The target is a methyltransferase from Streptomycetaceae, or possibly one domain of it. The site is a helix near its N-terminus plus neighboring loops and a bit of strand, where arginines surround tryptophans and other hydrophobic residues.

Target sequence: MRRNDRWMEIILPRVIRRVVNGEVTQPGWMPRRWLTLVSGDVDLDAGIGAVWLVRRPGSARAETHTALIERCGEKWQDTGSGSASGGDLSGERLAAGGPGQVGMIELGGGAGVLSYAYRLQHRHPDFIGTAPWVGSNELQVAAEVDHLLVGGRRADVPRHGRLIVVWKSPSRGHVGVRPLIVAVGRDGSELSRIGPHDRMDSYTWARLDDQED

The starting 69-residue minibinder: MKSVQIVTTSDGELYAFVADESMREEIKELAQLMKDDLEEDGDPNVIVTELTIPSGAELKGPGLNVLNT

Modelled complex:
Amino acid sequence: MRRNDRWMEIILPRVIRRVVNGEVTQPGWMPRRWLTLVSGDVDLDAGIGAVWLVRRPGSARAETHTALIERCGEKWQDTGSGSASGGDLSGERLAAGGPGQVGMIELGGGAGVLSYAYRLQHRHPDFIGTAPWVGSNELQVAAEVDHLLVGGRRADVPRHGRLIVVWKSPSRGHVGVRPLIVAVGRDGSELSRIGPHDRMDSYTWARLDDQED
Amino acid sequence: MKSVQIVTTSDGELYAFVADESMREEIKELAQLMKDDLEEDGDPNVIVTELTIPSGAELKGPGLNVLNT
Repeated sequence: MRRNDRWMEIILPRVIRRVVNGEVTQPGWMPRRWLTLVSGDVDLDAGIGAVWLVRRPGSARAETHTALIERCGEKWQDTGSGSASGGDLSGERLAAGGPGQVGMIELGGGAGVLSYAYRLQHRHPDFIGTAPWVGSNELQVAAEVDHLLVGGRRADVPRHGRLIVVWKSPSRGHVGVRPLIVAVGRDGSELSRIGPHDRMDSYTWARLDDQED
Repeated sequence: MKSVQIVTTSDGELYAFVADESMREEIKELAQLMKDDLEEDGDPNVIVTELTIPSGAELKGPGLNVLNT
């Protein structure tokens, strides 16, 4: 096993244990120079979670790591993880109305996988067509945003304005569709929203359009 | 007794993982991972030092980052 694979096997489970217990702040044992927990999210009712880590932030060799987590029986398992080069955390908080935004929200990266817990429970041949999707999105939000509603579920915004949110949705045309996300201000008013069709990739759009027609 | 693993970087930063003795193997593993990761990133010489200290003792020093586990 390569050293990078061993890193993930040892560090990620420790971070996951914290996040599923609601501990979404930087662990005391984890120096930010080495590893920064940018954001974590958990939906205990849906049995899903996500983590967003940056390895060696500020280095030319920095790496961003994300993982999707699903509760399978009594255990939480990493059901999909990925990494990418980069992880610049030095930028200022998102200014309202910037390029590439939908209102107060900038939609960054995202991921989706078929529910592993469903697969374990429903052992039937049409799994791909029937299983719900578990997905996540990496977001930046403007300073005016107090929290998000992700399909109605509250997600608090860290002071730095970067967060990962997790969602679970039924399969629609063999794709998972991000729920409505609403940005809510400190006074409780809706500041903006990003719907399932906003910033949708052309593949997902085509699948949903065929379904609806 | 507490177990301590100190990771010293080439630029002189010190990171001390401090835990109860029962956690010795866990913090040793964390310190080794940090060493390997920083060397992979280009640090030419990362040193890990192991100590044991009494439960009531504190580690202090200029540039020392204490990481209570």

All structures and binding effects here come from computation, and none has been measured. Each variant is built on, and compared with, the best design so far, which I'll call the working design.

The first swap is G61A, in a binder loop. The starting design has no reliably modelled pose, so Gly61 has no contacts to report. The variant is far more likely to bind, by the model, and becomes the working design. Ala61 makes no consistent contact with the target, so the effect may be indirect, perhaps through a less flexible loop.

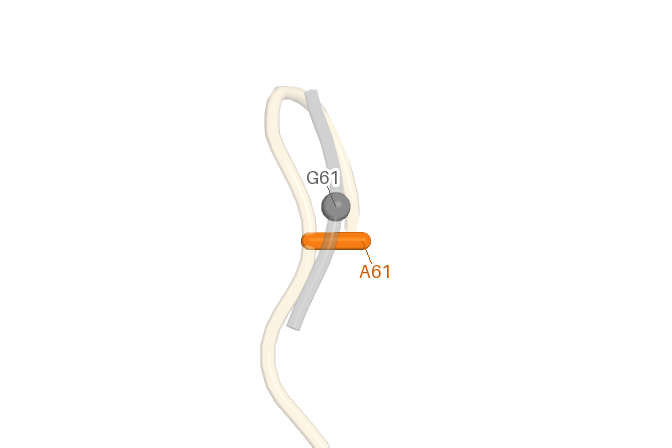
G61A, with no target residue near enough to draw; in close-ups the old side chain is gray, the new one orange and target residues blue. The close-ups each come from a single predicted structure, whose polar contacts are dashed; only those that persist from model to model count as bonds in the text.

Y15L changes a tyrosine on the binder's second strand that rests against target Trp29 and Pro31. It is predicted to be very damaging, and no dependable pose remains. Leucine probably cannot replace the flat face that an aromatic ring offers those two residues.

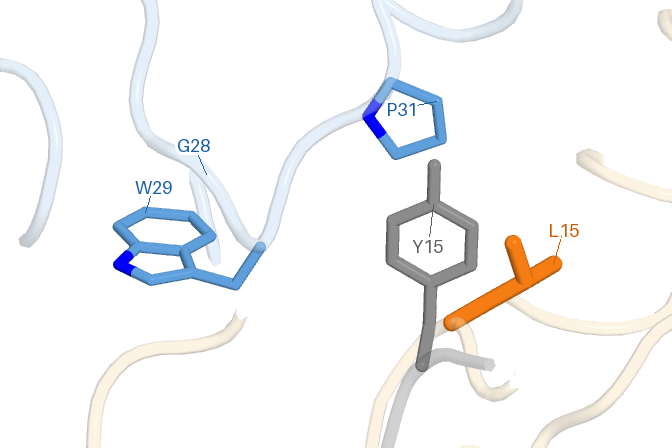
Y15L overlaid on the earlier pose, near target Gly28, Trp29 and Pro31.

M34W replaces a methionine in the binder's helix that lies against target Pro31 and Trp34. The predicted effect is negative. The tryptophan keeps both partners and adds Arg33, but the pose shifts: among other changes, binder Tyr15 leaves target Trp29 and binder Phe17 leaves target Trp34. The rigid ring may be too bulky for a spot that flexible methionine fits.

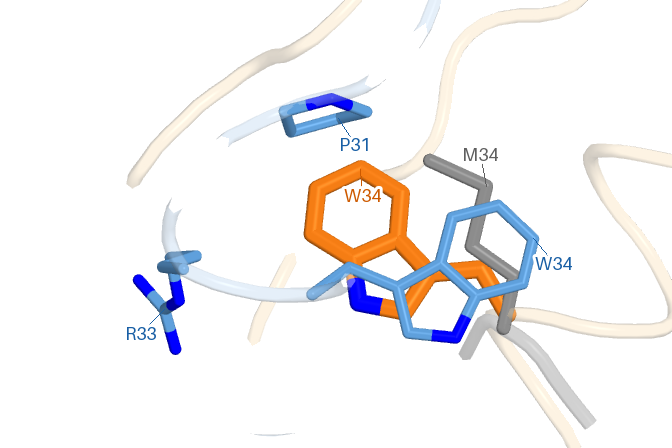
M34W with target Pro31, Arg33 and Trp34.

On the binder's fourth strand, Leu67 sits against target Arg14 and Trp29. L67Q is computed to be strongly unfavorable. The model cannot settle on a pose, which suggests that the tryptophan and the arginine's carbon chain want a nonpolar neighbor.

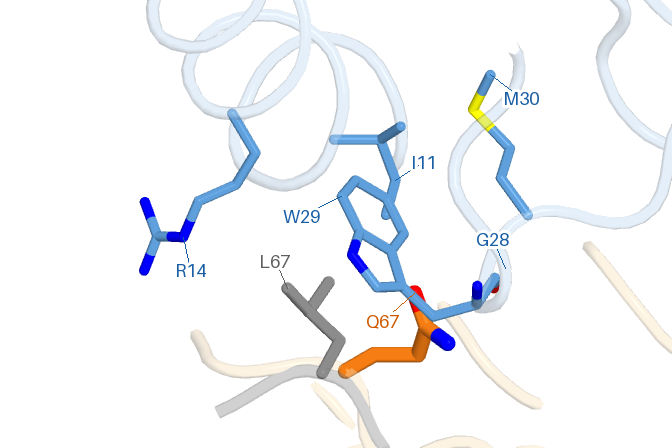
L67Q overlaid on the earlier pose, near target Ile11, Arg14, Gly28, Trp29 and Met30.

L30G+D41L+N68Q changes three binder residues. Leu30 nestles among target Arg6, Trp7, Ile10, Ile11 and Trp34, Asp41 hydrogen-bonds to the backbone of target Gly58, and Asn68 grazes Arg14. The result is a large predicted loss. Gly30 only brushes the two tryptophans, Leu41 meets Arg33 and Ser59, and Gln68 makes a backbone hydrogen bond to Arg14. Binder Asp43 also loses its salt bridge to Arg33. Emptying the hydrophobic pocket is a plausible cause, but the swaps cannot be separated.

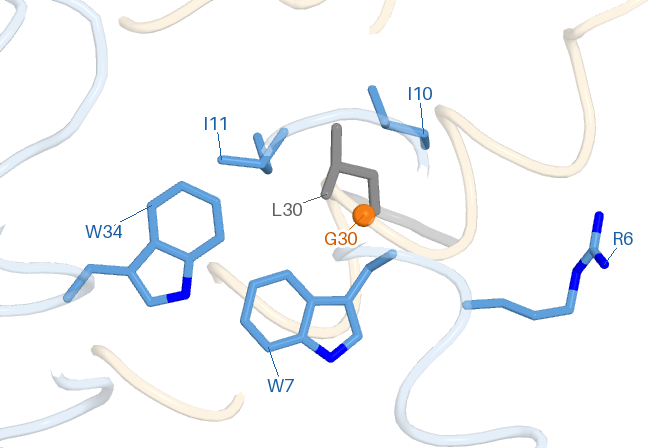
L30G with target Arg6, Trp7, Ile10, Ile11 and Trp34.

V66L enlarges a binder strand residue that only skims target Trp29. This variant is much less likely to bind, by the model, and lacks a credible pose. Such a light contact does not explain the result.

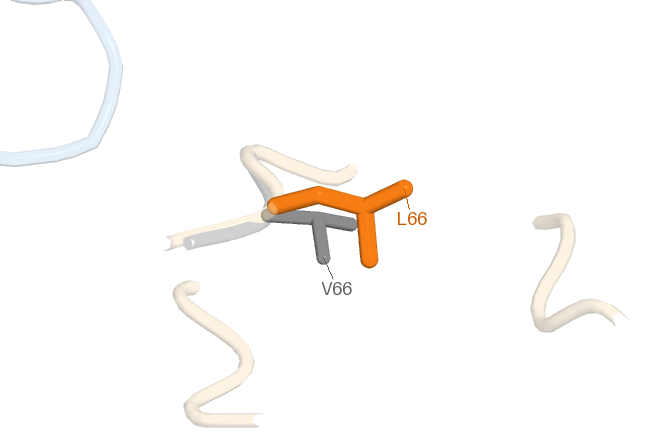
V66L overlaid on the earlier pose, with no target residue close enough to draw.

Binder Glu40 lies against target Arg56, hydrogen-bonds to Ser59 and forms a salt bridge with Arg61. For E40Y, the predicted effect is strongly negative, with no reliable pose. Tyrosine likely suits this arginine-rich loop poorly because it is bulky and uncharged.

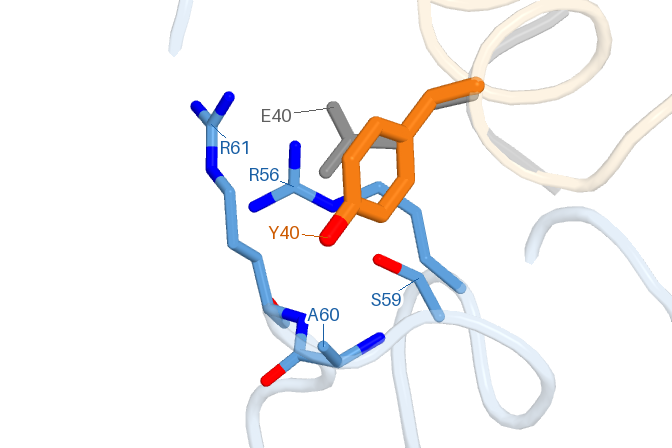
E40Y overlaid on the earlier pose, near target Arg56, Ser59, Ala60 and Arg61.

V66A shrinks the same valine that skims target Trp29. It is predicted to be very damaging. Ala66 still brushes Trp29, but binder Glu13 loses its salt bridge to Arg33, and Glu26 and Glu29 no longer pack against Arg6. Since larger and smaller side chains both fare badly, valine may be supporting the binder's own fold, consistent with its preference for strands.

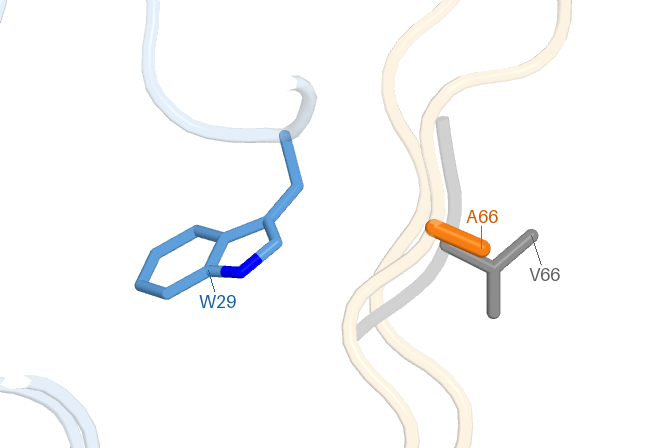
V66A with target Trp29.

L30D changes only the binder leucine that reaches target Arg6, Trp7, Ile10, Ile11 and Trp34. It is computed to be highly unfavorable and leaves no convincing pose. Burying a carboxylate among these mostly hydrophobic residues is probably costly, even with an arginine nearby.

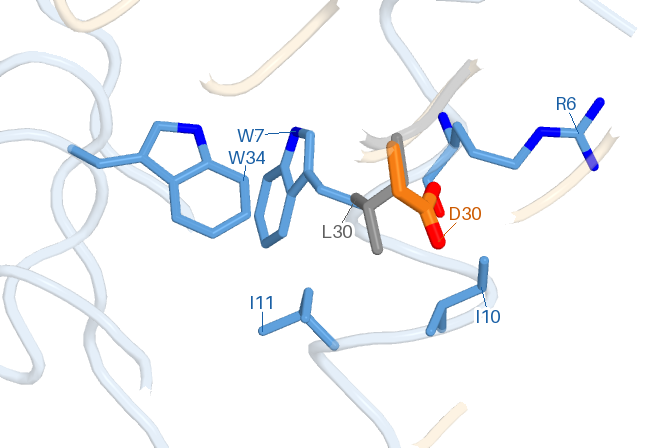
L30D overlaid on the earlier pose, near target Arg6, Trp7, Ile10, Ile11 and Trp34.

E29K reverses the charge of a binder helix residue that lies along target Arg6 and forms a salt bridge with it. The predicted loss is large, and the pose becomes uncertain. Lysine presumably turns attraction into repulsion.

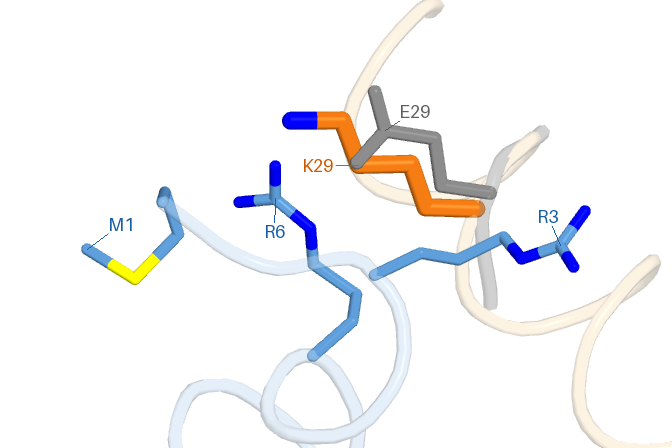
E29K overlaid on the earlier pose, near target Met1, Arg3 and Arg6.

T69I alters the binder's C-terminal residue, which touches target Ile10 and makes a backbone hydrogen bond to Arg14. It is predicted to be advantageous and joins G61A in the working design. Ile69 packs against both residues, so the added hydrophobic surface seems to outweigh the lost hydrogen bond. Elsewhere, binder Asp41 gains a salt bridge to Arg56 and takes over the Ser59 hydrogen bond from Glu40, while Leu38 leaves target Trp34.

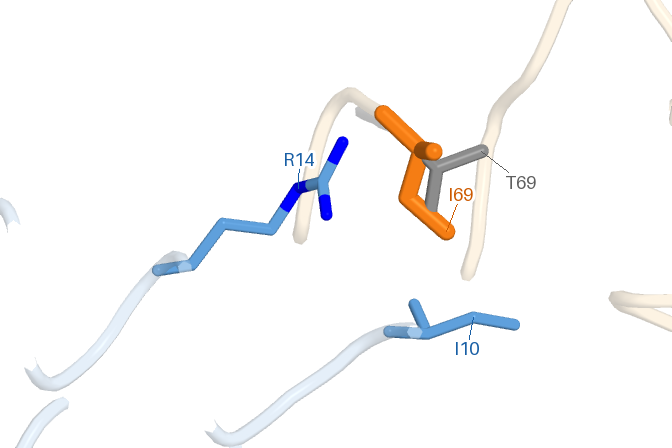
T69I with target Ile10 and Arg14.

E26Y+L30Q+D37Y falls entirely in the binder's helix. Glu26 rests on target Arg6, and Leu30 fills its pocket. Asp37 hydrogen-bonds to target Trp34, packs against it and Arg56, and forms salt bridges with Arg55 and Arg56. The combination is far less likely to bind, by the model, and has no trustworthy pose. Either removing two acids near arginines or making position 30 polar could be responsible.

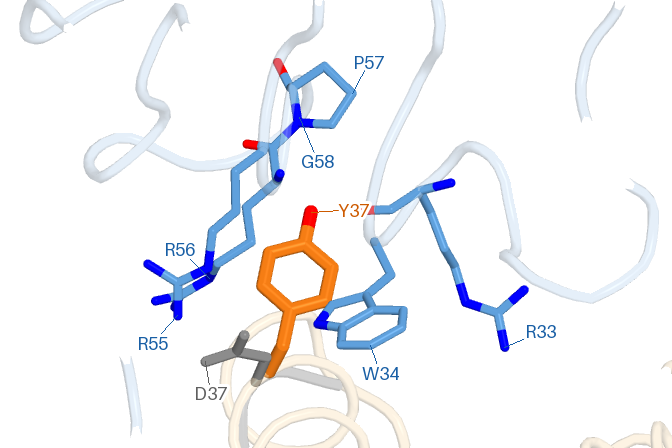
D37Y overlaid on the earlier pose, near target Arg33, Trp34, Arg55, Arg56, Pro57 and Gly58.

Y15F removes the hydroxyl from the binder ring lying on target Trp29 and Pro31. It is predicted to be tolerated, with essentially no change, and the working design keeps tyrosine. Phe15 holds both contacts. Taken with Y15L, this suggests that the ring matters and the hydroxyl is dispensable.

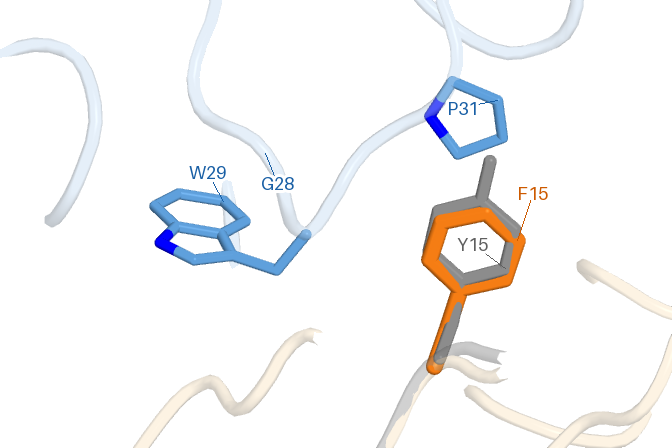
Y15F with target Gly28, Trp29 and Pro31.

In F17P+E26S+N65E, the outgoing binder residues touch three areas of the target: Phe17 meets Trp34, Glu26 meets Arg6, and Asn65 meets Gly28 and Trp29. The predicted effect is sharply negative, and no pose is well defined. Proline could disrupt the second strand, though no swap here is tested alone.

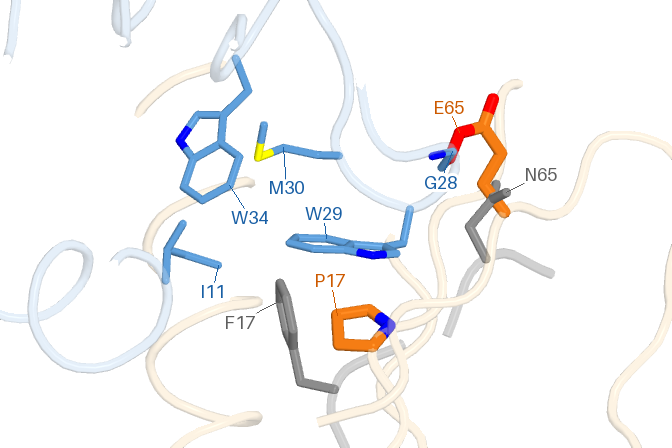
N65E and F17P with target Ile11, Gly28, Trp29, Met30 and Trp34.

L67E puts an acid in place of the binder leucine against target Arg14 and Trp29. It is computed to be very unfavorable. Glu67 keeps both contacts and even adds a salt bridge to Arg14 and a hydrogen bond to Trp29, while binder Glu29 and Leu30 stop packing against Arg6. As with glutamine, the likely problem is a polar group shielded from water, a cost that the new bonds apparently do not repay.

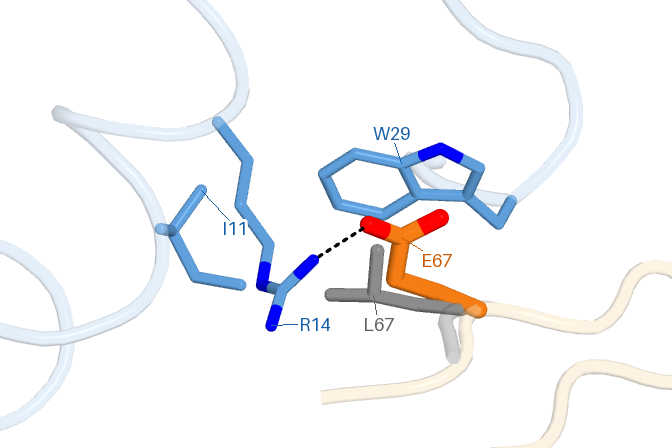
L67E with target Ile11, Arg14 and Trp29.

L33Q+I47V+G56E changes binder Leu33, which lies against target Asn4 and Trp7, along with Ile47 and Gly56, which have no lasting target contacts. This is a predicted gain, and all three swaps enter the working design. Gln33 lightly touches target Arg3, Asn4, Trp34 and Arg55, while Val47 and Glu56 still make no consistent contact. Binder Phe17 leaves target Trp34, and Asp41 loses its Ser59 hydrogen bond. The contacts do not account for the gain, and no single swap can be credited.

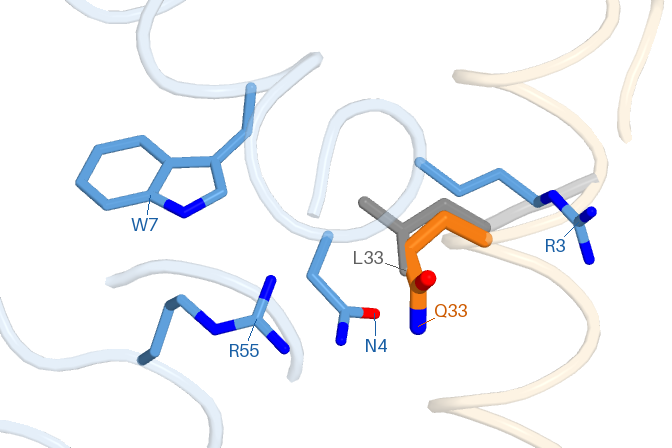
L33Q with target Arg3, Asn4, Trp7 and Arg55.

The best design overall is G61A+T69I+L33Q+I47V+G56E. It has a confidently modelled interface and is far more likely to bind than the start, by the model.

Its sequence: MKSVQIVTTSDGELYAFVADESMREEIKELAQQMKDDLEEDGDPNVVVTELTIPSEAELKAPGLNVLNI

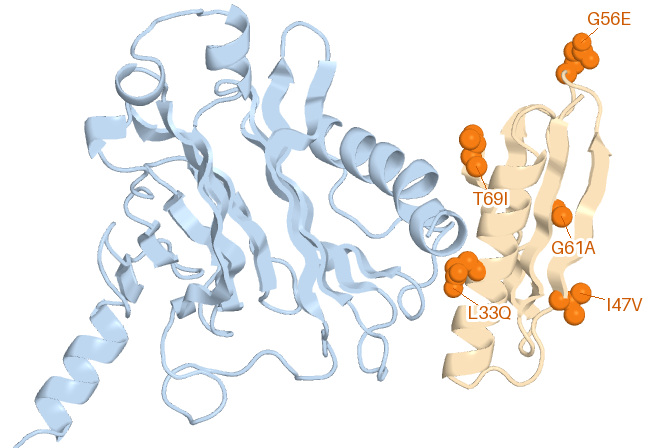
The final complex, with the target pale blue, the binder pale orange and side chains that differ from the start as orange spheres.

For this target, the predictions favor well-fitted hydrophobic side chains bordered by acids. The binder's nonpolar contacts center on Leu30 among target Trp7, Ile10, Ile11 and Trp34, an aromatic ring at position 15 over Trp29 and Pro31, and Met34 against Pro31 and Trp34. Leu67 and Ile69 extend that surface along target Arg14. Around it, binder Glu29 pairs with target Arg6, Glu13 with Arg33, and Asp37, Glu40 and Asp41 with the cluster of Arg55, Arg56 and Arg61. Of those acids, only Glu29 and Glu40 are tested by single swaps.

The predictions also favor keeping Ala61 and Val66, despite little or no target contact. They argue against polar side chains at binder positions 30 and 67, even where a salt bridge can form, and against losing the ring at 15, tryptophan at 34, a positive charge at 29 or tyrosine in place of the acid at 40.